Reshaping a minibinder against a Spirosoma TonB family protein

The surface covered by this 76-residue minibinder is made mostly of beta strands, bordered by loops and a stretch of helix, and it carries many hydrophobic side chains. It belongs to a TonB family protein from Spirosoma, and the sequence used here may be a single domain of that protein. All the structures and binding effects below are computed, and none has been measured.

Target sequence: MVPDNVVYPVFPGGMTALQDYITANKRAVQSAIPSVFVEFVVDTDGKVIDSQCVILASGGAEADQEAVRLVTEMPVWQPGTIAGQPAPIKMVLPVTFIPGGQCAI

Starting binder: HYEYFLEPRNLDKPEEHEKLRNIKYFGLSFEDAKELLKSAKNVKNVEVFEEGDDKVIIFETRGEIYELRRIRKKIQ

The two are predicted to dock like this:
């Protein structure tokens, strides 16, 4: 296994577009922590697998549900590969919440 | 010029380790990630240390141990 033969999925439009997606779509919810870590899988077709979302660092039920919604509603990614073959790849996204109301990220 | 990697730490079976994918970590600074992980109720056993130029957080969640590592990358 060659460690440098992994190609990670790419959100359509790149990192800037990912940040814009989160900013435009995140709803204001209460959270026990400033950010929630959500782990998700981008499958071989570039789709987020909604049954495999995992909350690694929980902000409470409402914040966790919002983080899951954000990742499961993402557009199709460019899929990742291992050794040139499409493969499911795990990703972790911190979703930031501002206590007490809706604000810019 | 930093990159961040998050990996589960199941290293007692090397063949299973090769099946684990590096998890691409998005976006929080190391200090923000540290404070979040120490604050989260479902996260425990948080250890923070440095190895050379790398900064490392070890933590446990959902019965799995994870390593979040910040690596300085040279710009080519």
């Amino acid at each position: 296994m060659v460690p440098d033969n992994v190609v990670y999925p790419v959100f359509p439009g790149g990192m800037t577009a990912l940040q814009d997606y989160i900013t435009a779509n995140k709803r204001a919810v209460q959270s026990a922590i400033p950010s929630v870590f959500v782990e998700f899988v981008v499958d071989t077709d570039g789709k987020v697998i909604d049954s495999q979302c995992v909350i690694l660092a929980s902000g409470g039920a409402e914040a966790d549900q919002e983080a899951v919604r954000l990742v499961t509603e993402m557009p199709v990614w460019q899929p990742g590969t291992i050794a040139g073959q499409p493969a499911p790849i795990k990703m972790v996204l911190p979703v930031t919440f501002i206590p007490g109301g809706q604000c810019a990220i | 010029h930093y990159e961040y990697f998050l990996e589960p730490r199941n290293l007692d079976k090397p063949e299973e380790h090769e099946k684990l994918r590096n998890i691409k970590y998005f976006g929080l600074s190391f200090e923000d990630a540290k404070e979040l992980l120490k604050s989260a109720k479902n996260v425990k056993n948080v250890e923070v240390f440095e190895e050379g130029d790398d900064k490392v957080i070890i933590f446990e969640t959902r019965g799995e141990i994870y390593e979040l590592r910040r690596i300085r990358k040279k710009i080519q």

Each mutant is compared with the parent sequence, meaning the best design so far. Its changes carry forward only if it becomes the new parent.

The first mutant changes phenylalanine 26 to tyrosine and arginine 62 to isoleucine, both in binder loops. Phe26 rests against target Met15, Leu18, Trp77 and Met91 and shares a backbone hydrogen bond with target Val92, while Arg62 touches target Val54. Predicted binding is reduced. The mutant cannot be placed reliably on the target, so its contacts offer no explanation.

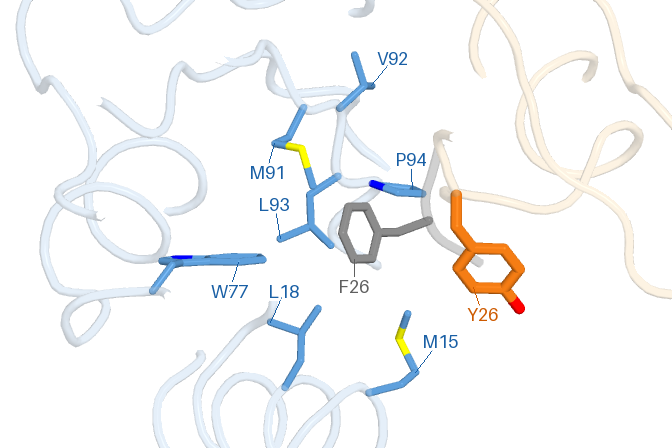
Phenylalanine 26 to tyrosine, overlaid on the parent pose, with the old side chain gray, the new one orange and target residues including Met15, Trp77 and Met91 blue. Throughout, dashed lines are the polar contacts of just the one model drawn; the text goes by what most predictions agree on, which may be fewer bonds.

Leucine 37 to alanine shortens a side chain in the binder's helix that leans on target Phe37. The calculation strongly disfavors it. No dependable pose emerges, but alanine is plausibly too small to cover the aromatic ring.

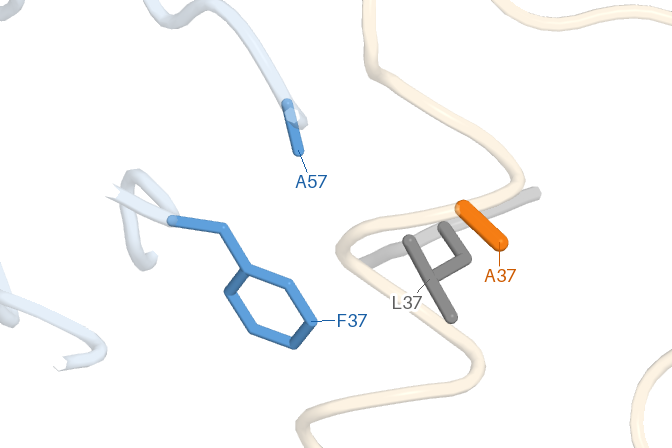
Leucine 37 to alanine, overlaid on the parent pose near target Phe37 and Ala57.

Isoleucine 23 to proline alters a loop residue lying against target Lys90, Met91 and Val92. Predicted binding is essentially unchanged. Proline makes no lasting contact, but the binder shifts so that its Pro8 meets target Val92 and its Arg21 meets target Tyr8, which may offset the losses.

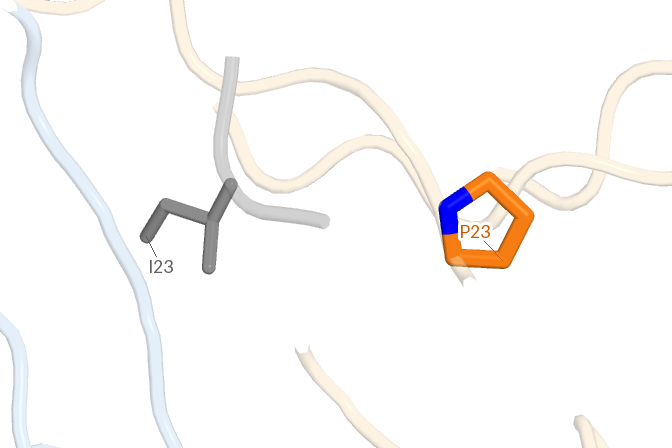
Isoleucine 23 to proline, with the parent overlaid on the new pose and no target residue near enough to show.

Leucine 28 to serine comes with alanine 40 to methionine. These loop residues touch target Pro94 and Ala57, respectively. Predicted binding stays about level. Ser28 lets go of the target while Met40 reaches across target Ser35, Phe37 and Ala57, so a loss and a gain may cancel.

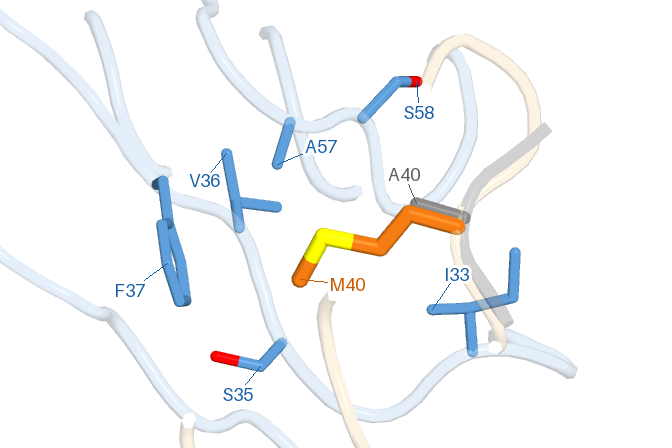
Alanine 40 to methionine beside target Ser35, Phe37 and Ala57.

Proline 8 to phenylalanine, in the binder's first strand, is paired with lysine 19 to glutamine in a loop. Neither original residue has a consistent target contact. Predicted binding is improved, and this becomes the parent sequence. In a shifted pose, Phe8 sits on target Phe37, Leu56 and Val92, Gln19 meets target Tyr8, and binder Glu16 forms a salt bridge with target Lys90. Covering hydrophobic surface with a ring is an appealing explanation, though neither change is tested alone.

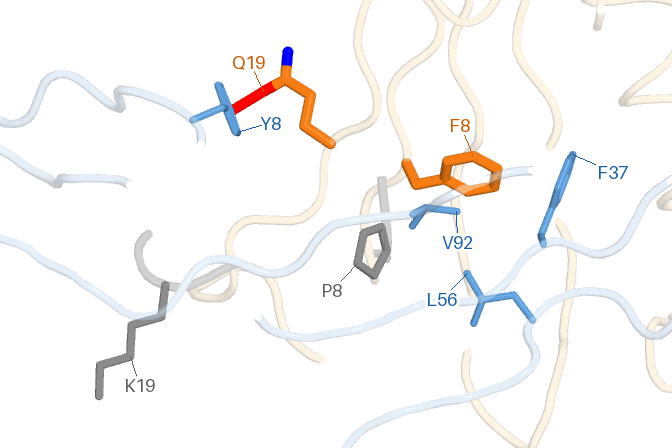
Proline 8 to phenylalanine and lysine 19 to glutamine near target Tyr8, Phe37, Leu56 and Val92, with the parent overlaid on the new pose.

Next come phenylalanine 26 to leucine and asparagine 42 to aspartate. Phe26 now touches target Gln19, Leu93 and Pro94, and Asn42, in a loop, hydrogen bonds to the target backbone at Ile55, Leu56 and Ser58. This mutant is predicted to bind more weakly. Leu26 retains only target Leu93, and Asp42 keeps only the hydrogen bond to Ser58. Aspartate lacks asparagine's hydrogen bond donor, which may contribute alongside the loss of the ring.

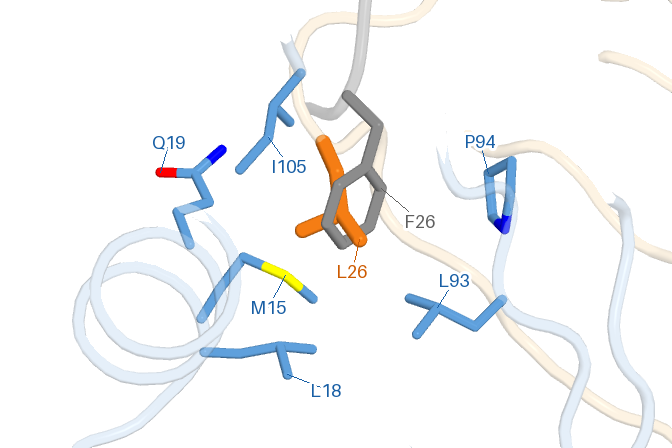
Phenylalanine 26 to leucine near target Gln19, Leu93 and Pro94.

Asparagine 42 to serine revisits those backbone bonds, together with leucine 68 to glutamine at a strand position with no regular target contact. The pair is disfavored by the calculation. The pose moves, Ser42 bonds only to target Ser58, and Gln68 grazes target Phe37. Serine is probably too short to span the same stretch of backbone, although Gln68 could share the blame.

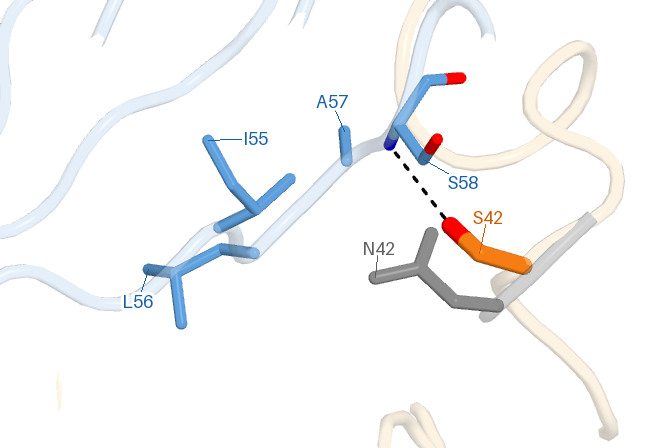
Asparagine 42 to serine beside target Ile55 through Ser58.

Tyrosine 66 to glutamate replaces a strand residue resting on target Leu56. Predicted binding is about the same. Glu66 lies near the likewise negative target Glu39, and binder Asn42 loses its bond to target Leu56. Both look costly, so the contacts do not explain this tolerance.

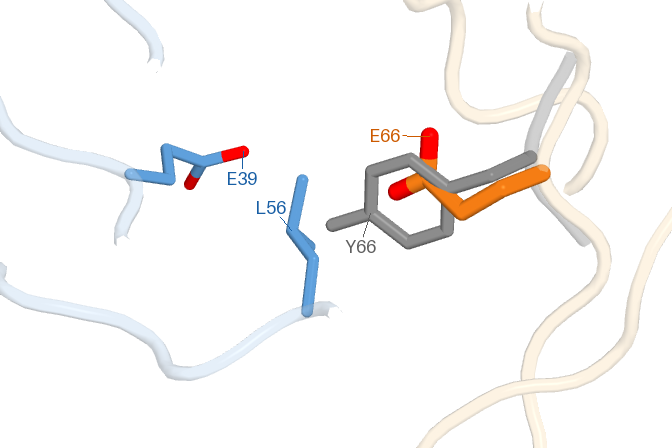
Tyrosine 66 to glutamate near target Glu39 and Leu56.

Glutamate 18 to leucine removes a charge from a loop residue touching target Lys90. The mutant is predicted to bind more tightly and becomes the parent sequence. Leu18 keeps that contact and adds target Ile82 and Ile89. A hydrocarbon side chain probably suits these isoleucines and the nonpolar stem of the lysine better than a charged one does.

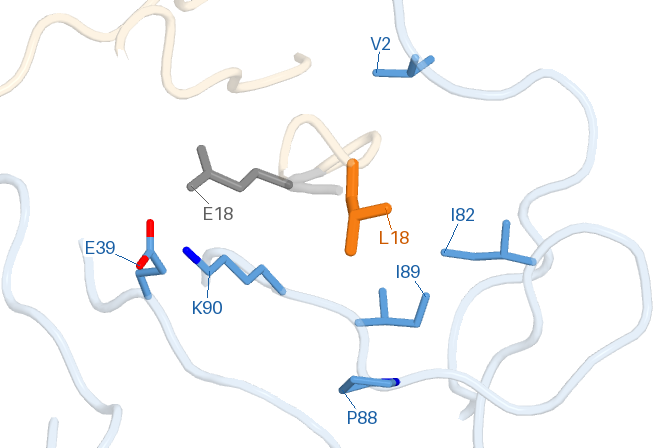
Glutamate 18 to leucine among target Ile82, Ile89 and Lys90.

Phenylalanine 8 to leucine is then combined with leucine 18 to lysine. Phe8 currently covers target Phe37 and Val92, while Leu18 holds the contacts just described. Predicted binding is reduced. The binder shifts, Leu8 reaches only target Val92, and Lys18 leaves the isoleucines and puts its positive charge beside target Lys90. Poorer packing and repulsion could both matter.

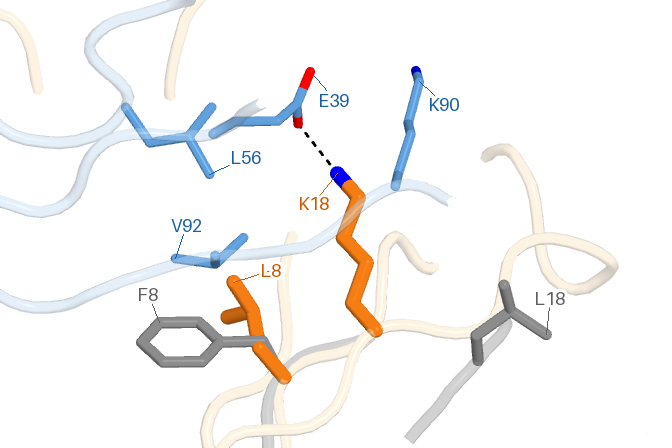
Phenylalanine 8 to leucine and leucine 18 to lysine near target Lys90 and Val92, with the parent overlaid on the new pose.

Leucine 20 to proline changes a loop residue lying along target Lys90, Met91 and Val92. It is favored by the calculation and joins the parent sequence. Pro20 touches target Tyr8, binder His17 gains target Ile82 and Ile89, and binder Gln19 forms a backbone hydrogen bond with target Lys90. Proline restricts the backbone and may hold this loop in a shape that pairs with the target strand, outweighing some packing lost at binder Phe26.

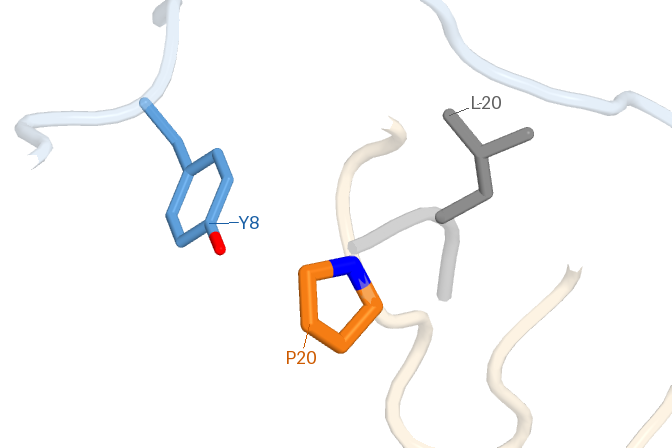
Leucine 20 to proline beside target Tyr8, with the parent overlaid on the new pose.

Glycine 27 to aspartate arrives with threonine 61 to serine. Gly27, in a loop, has no stable target contact, whereas Thr61, in a strand, nestles against target Leu56 and hydrogen bonds to its backbone. Predicted binding is sharply reduced. Ser61 keeps both interactions and Asp27 only brushes target Thr96, but binder His17 and Arg21 lose contacts along the target strand from Ile89 to Val92. The effect may therefore be indirect.

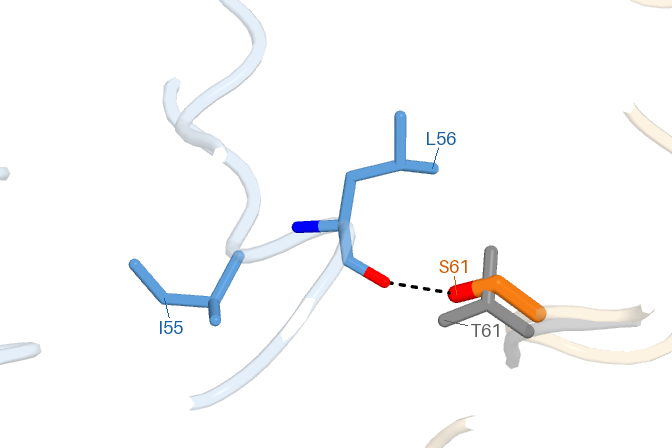
Threonine 61 to serine in the double mutant, beside target Ile55 and Leu56.

Threonine 61 to serine on its own isolates the change at target Leu56. This mutant is predicted to bind far more weakly. The hydrogen bond survives, but here the packing is lost. Threonine's methyl group may help seat the strand, though the packing persists in the preceding mutant, so that contact is an incomplete explanation.

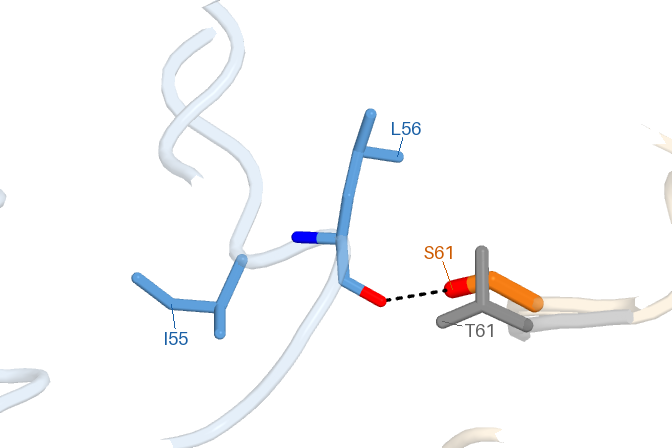
Threonine 61 to serine alone, beside target Ile55 and Leu56.

Aspartate 12 to asparagine and glycine 27 to aspartate alter two loop positions that make no sustained target contact. The combination is strongly disfavored by the calculation. Asn12 remains unengaged and Asp27 skims target Thr96, while binder His17, Arg21 and Phe26 each lose packing. Binder Lys13 also approaches target Lys90, suggesting an unfavorable loop rearrangement.

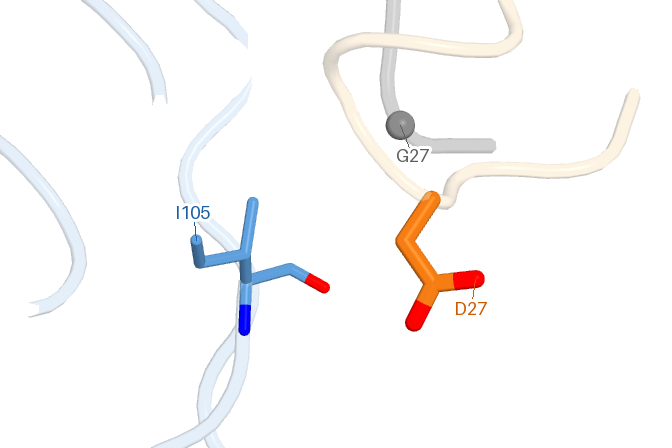
Glycine 27 to aspartate in the double mutant, with target Ile105.

Alanine 40 to phenylalanine and lysine 41 to leucine change neighbors that touch target Ala57 and, faintly, Ser58. Predicted binding is greatly reduced. Phe40 spreads over target Ile33, Ser35, Phe37, Ala57 and Ser58, and Leu41 finds no lasting partner. Meanwhile binder Phe26 and Ala33 lose target Phe37. The rigid ring may crowd out existing contacts where flexible methionine seemed tolerable in an earlier parent, but Leu41 may also contribute.

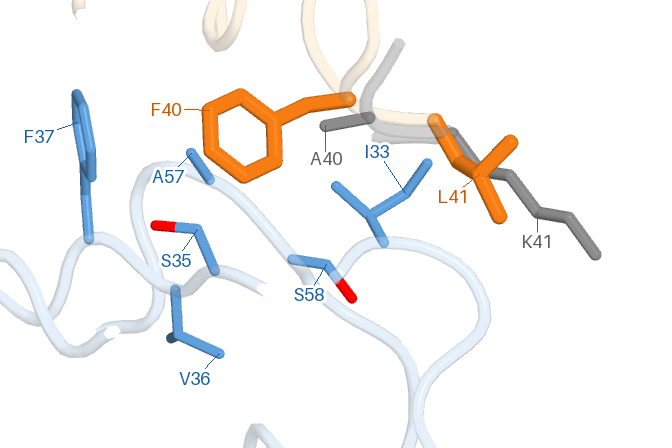
Alanine 40 to phenylalanine and lysine 41 to leucine near target Ile33, Phe37 and Ala57.

Glycine 27 to aspartate is now made alone, at a position with no direct hold on the target. The calculation disfavors it heavily. Asp27 hardly reaches target Thr96, yet binder His17 and Gln19 both lose their backbone hydrogen bonds to target Lys90. Glycine may permit a loop shape that aspartate cannot easily adopt, which would fit every mutant carrying this change.

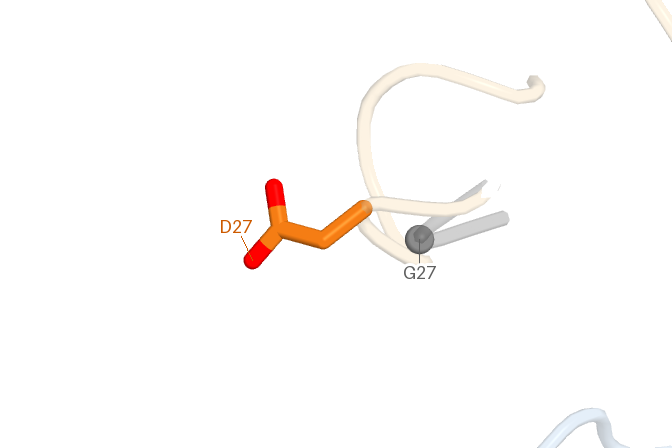
Glycine 27 to aspartate alone, with no target residue near enough to show.

Glutamine 19 to glutamate is paired with asparagine 42 to leucine. Binder Gln19 touches target Tyr8 and Met91 and bonds to the Lys90 backbone, while Asn42 bonds to target Ile55, Leu56 and Ser58. The mutant is predicted to bind much more weakly. Glu19 keeps its packing, but all of those hydrogen bonds disappear. Leucine's side chain cannot form any, a likely cost that cannot be separated from the new charge at position 19.

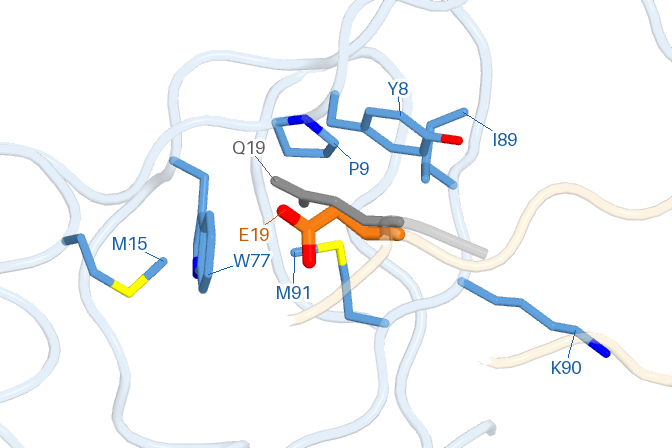
Glutamine 19 to glutamate near target Tyr8, Lys90 and Met91.

Phenylalanine 26 to tyrosine returns, accompanied by arginine 62 to lysine. In this parent, Phe26 lies on target Phe37 and Pro94, and Arg62 on target Val54. Predicted binding is reduced by a wide margin. Lys62 keeps its contact, but Tyr26 loses target Phe37, and binder His17 and Arg21 also give up contacts. The added hydroxyl may suit this nonpolar site poorly, although both Tyr26 mutants also replace Arg62.

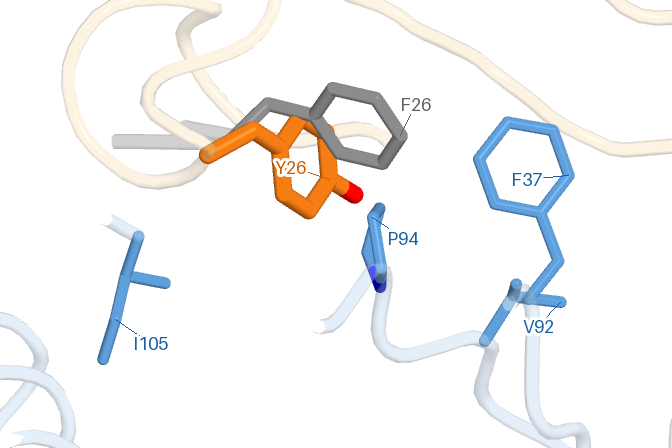
Phenylalanine 26 to tyrosine near target Phe37, Val92 and Pro94.

The best design overall carries proline 8 to phenylalanine, glutamate 18 to leucine, lysine 19 to glutamine and leucine 20 to proline. It is predicted to bind far more tightly than the starting binder, and its interface is modelled with confidence.

Final binder: HYEYFLEFRNLDKPEEHLQPRNIKYFGLSFEDAKELLKSAKNVKNVEVFEEGDDKVIIFETRGEIYELRRIRKKIQ

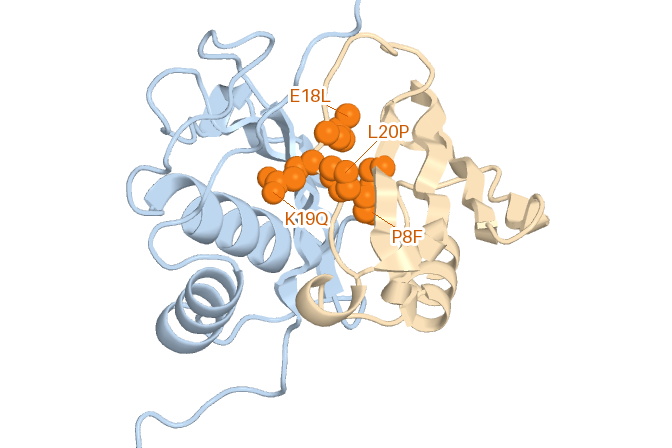
The whole final complex, with the target pale blue, the binder pale orange and the changed side chains as orange spheres.

For this target, the predictions favor hydrophobic cover over its Phe37, Val92 and Pro94, supplied by binder Phe8, Phe26, Leu28, Leu36 and Leu37. They also favor a binder loop that hydrogen bonds to the target backbone at Lys90 and Val92, with leucine at position 18, glutamine at 19 and proline at 20. Along target Ile55 to Ser58, the preferred partners are binder Asn42, with its hydrogen bonding amide, and Thr61, which offers both a hydroxyl and a methyl group.

The calculations argue against shrinking binder Leu37 or Thr61, replacing Gly27 with aspartate, or placing a charge at position 18. With less certainty, because the changes come in pairs, they also favor keeping phenylalanine at 8 and 26 and asparagine at 42, and avoiding a bulky ring at 40.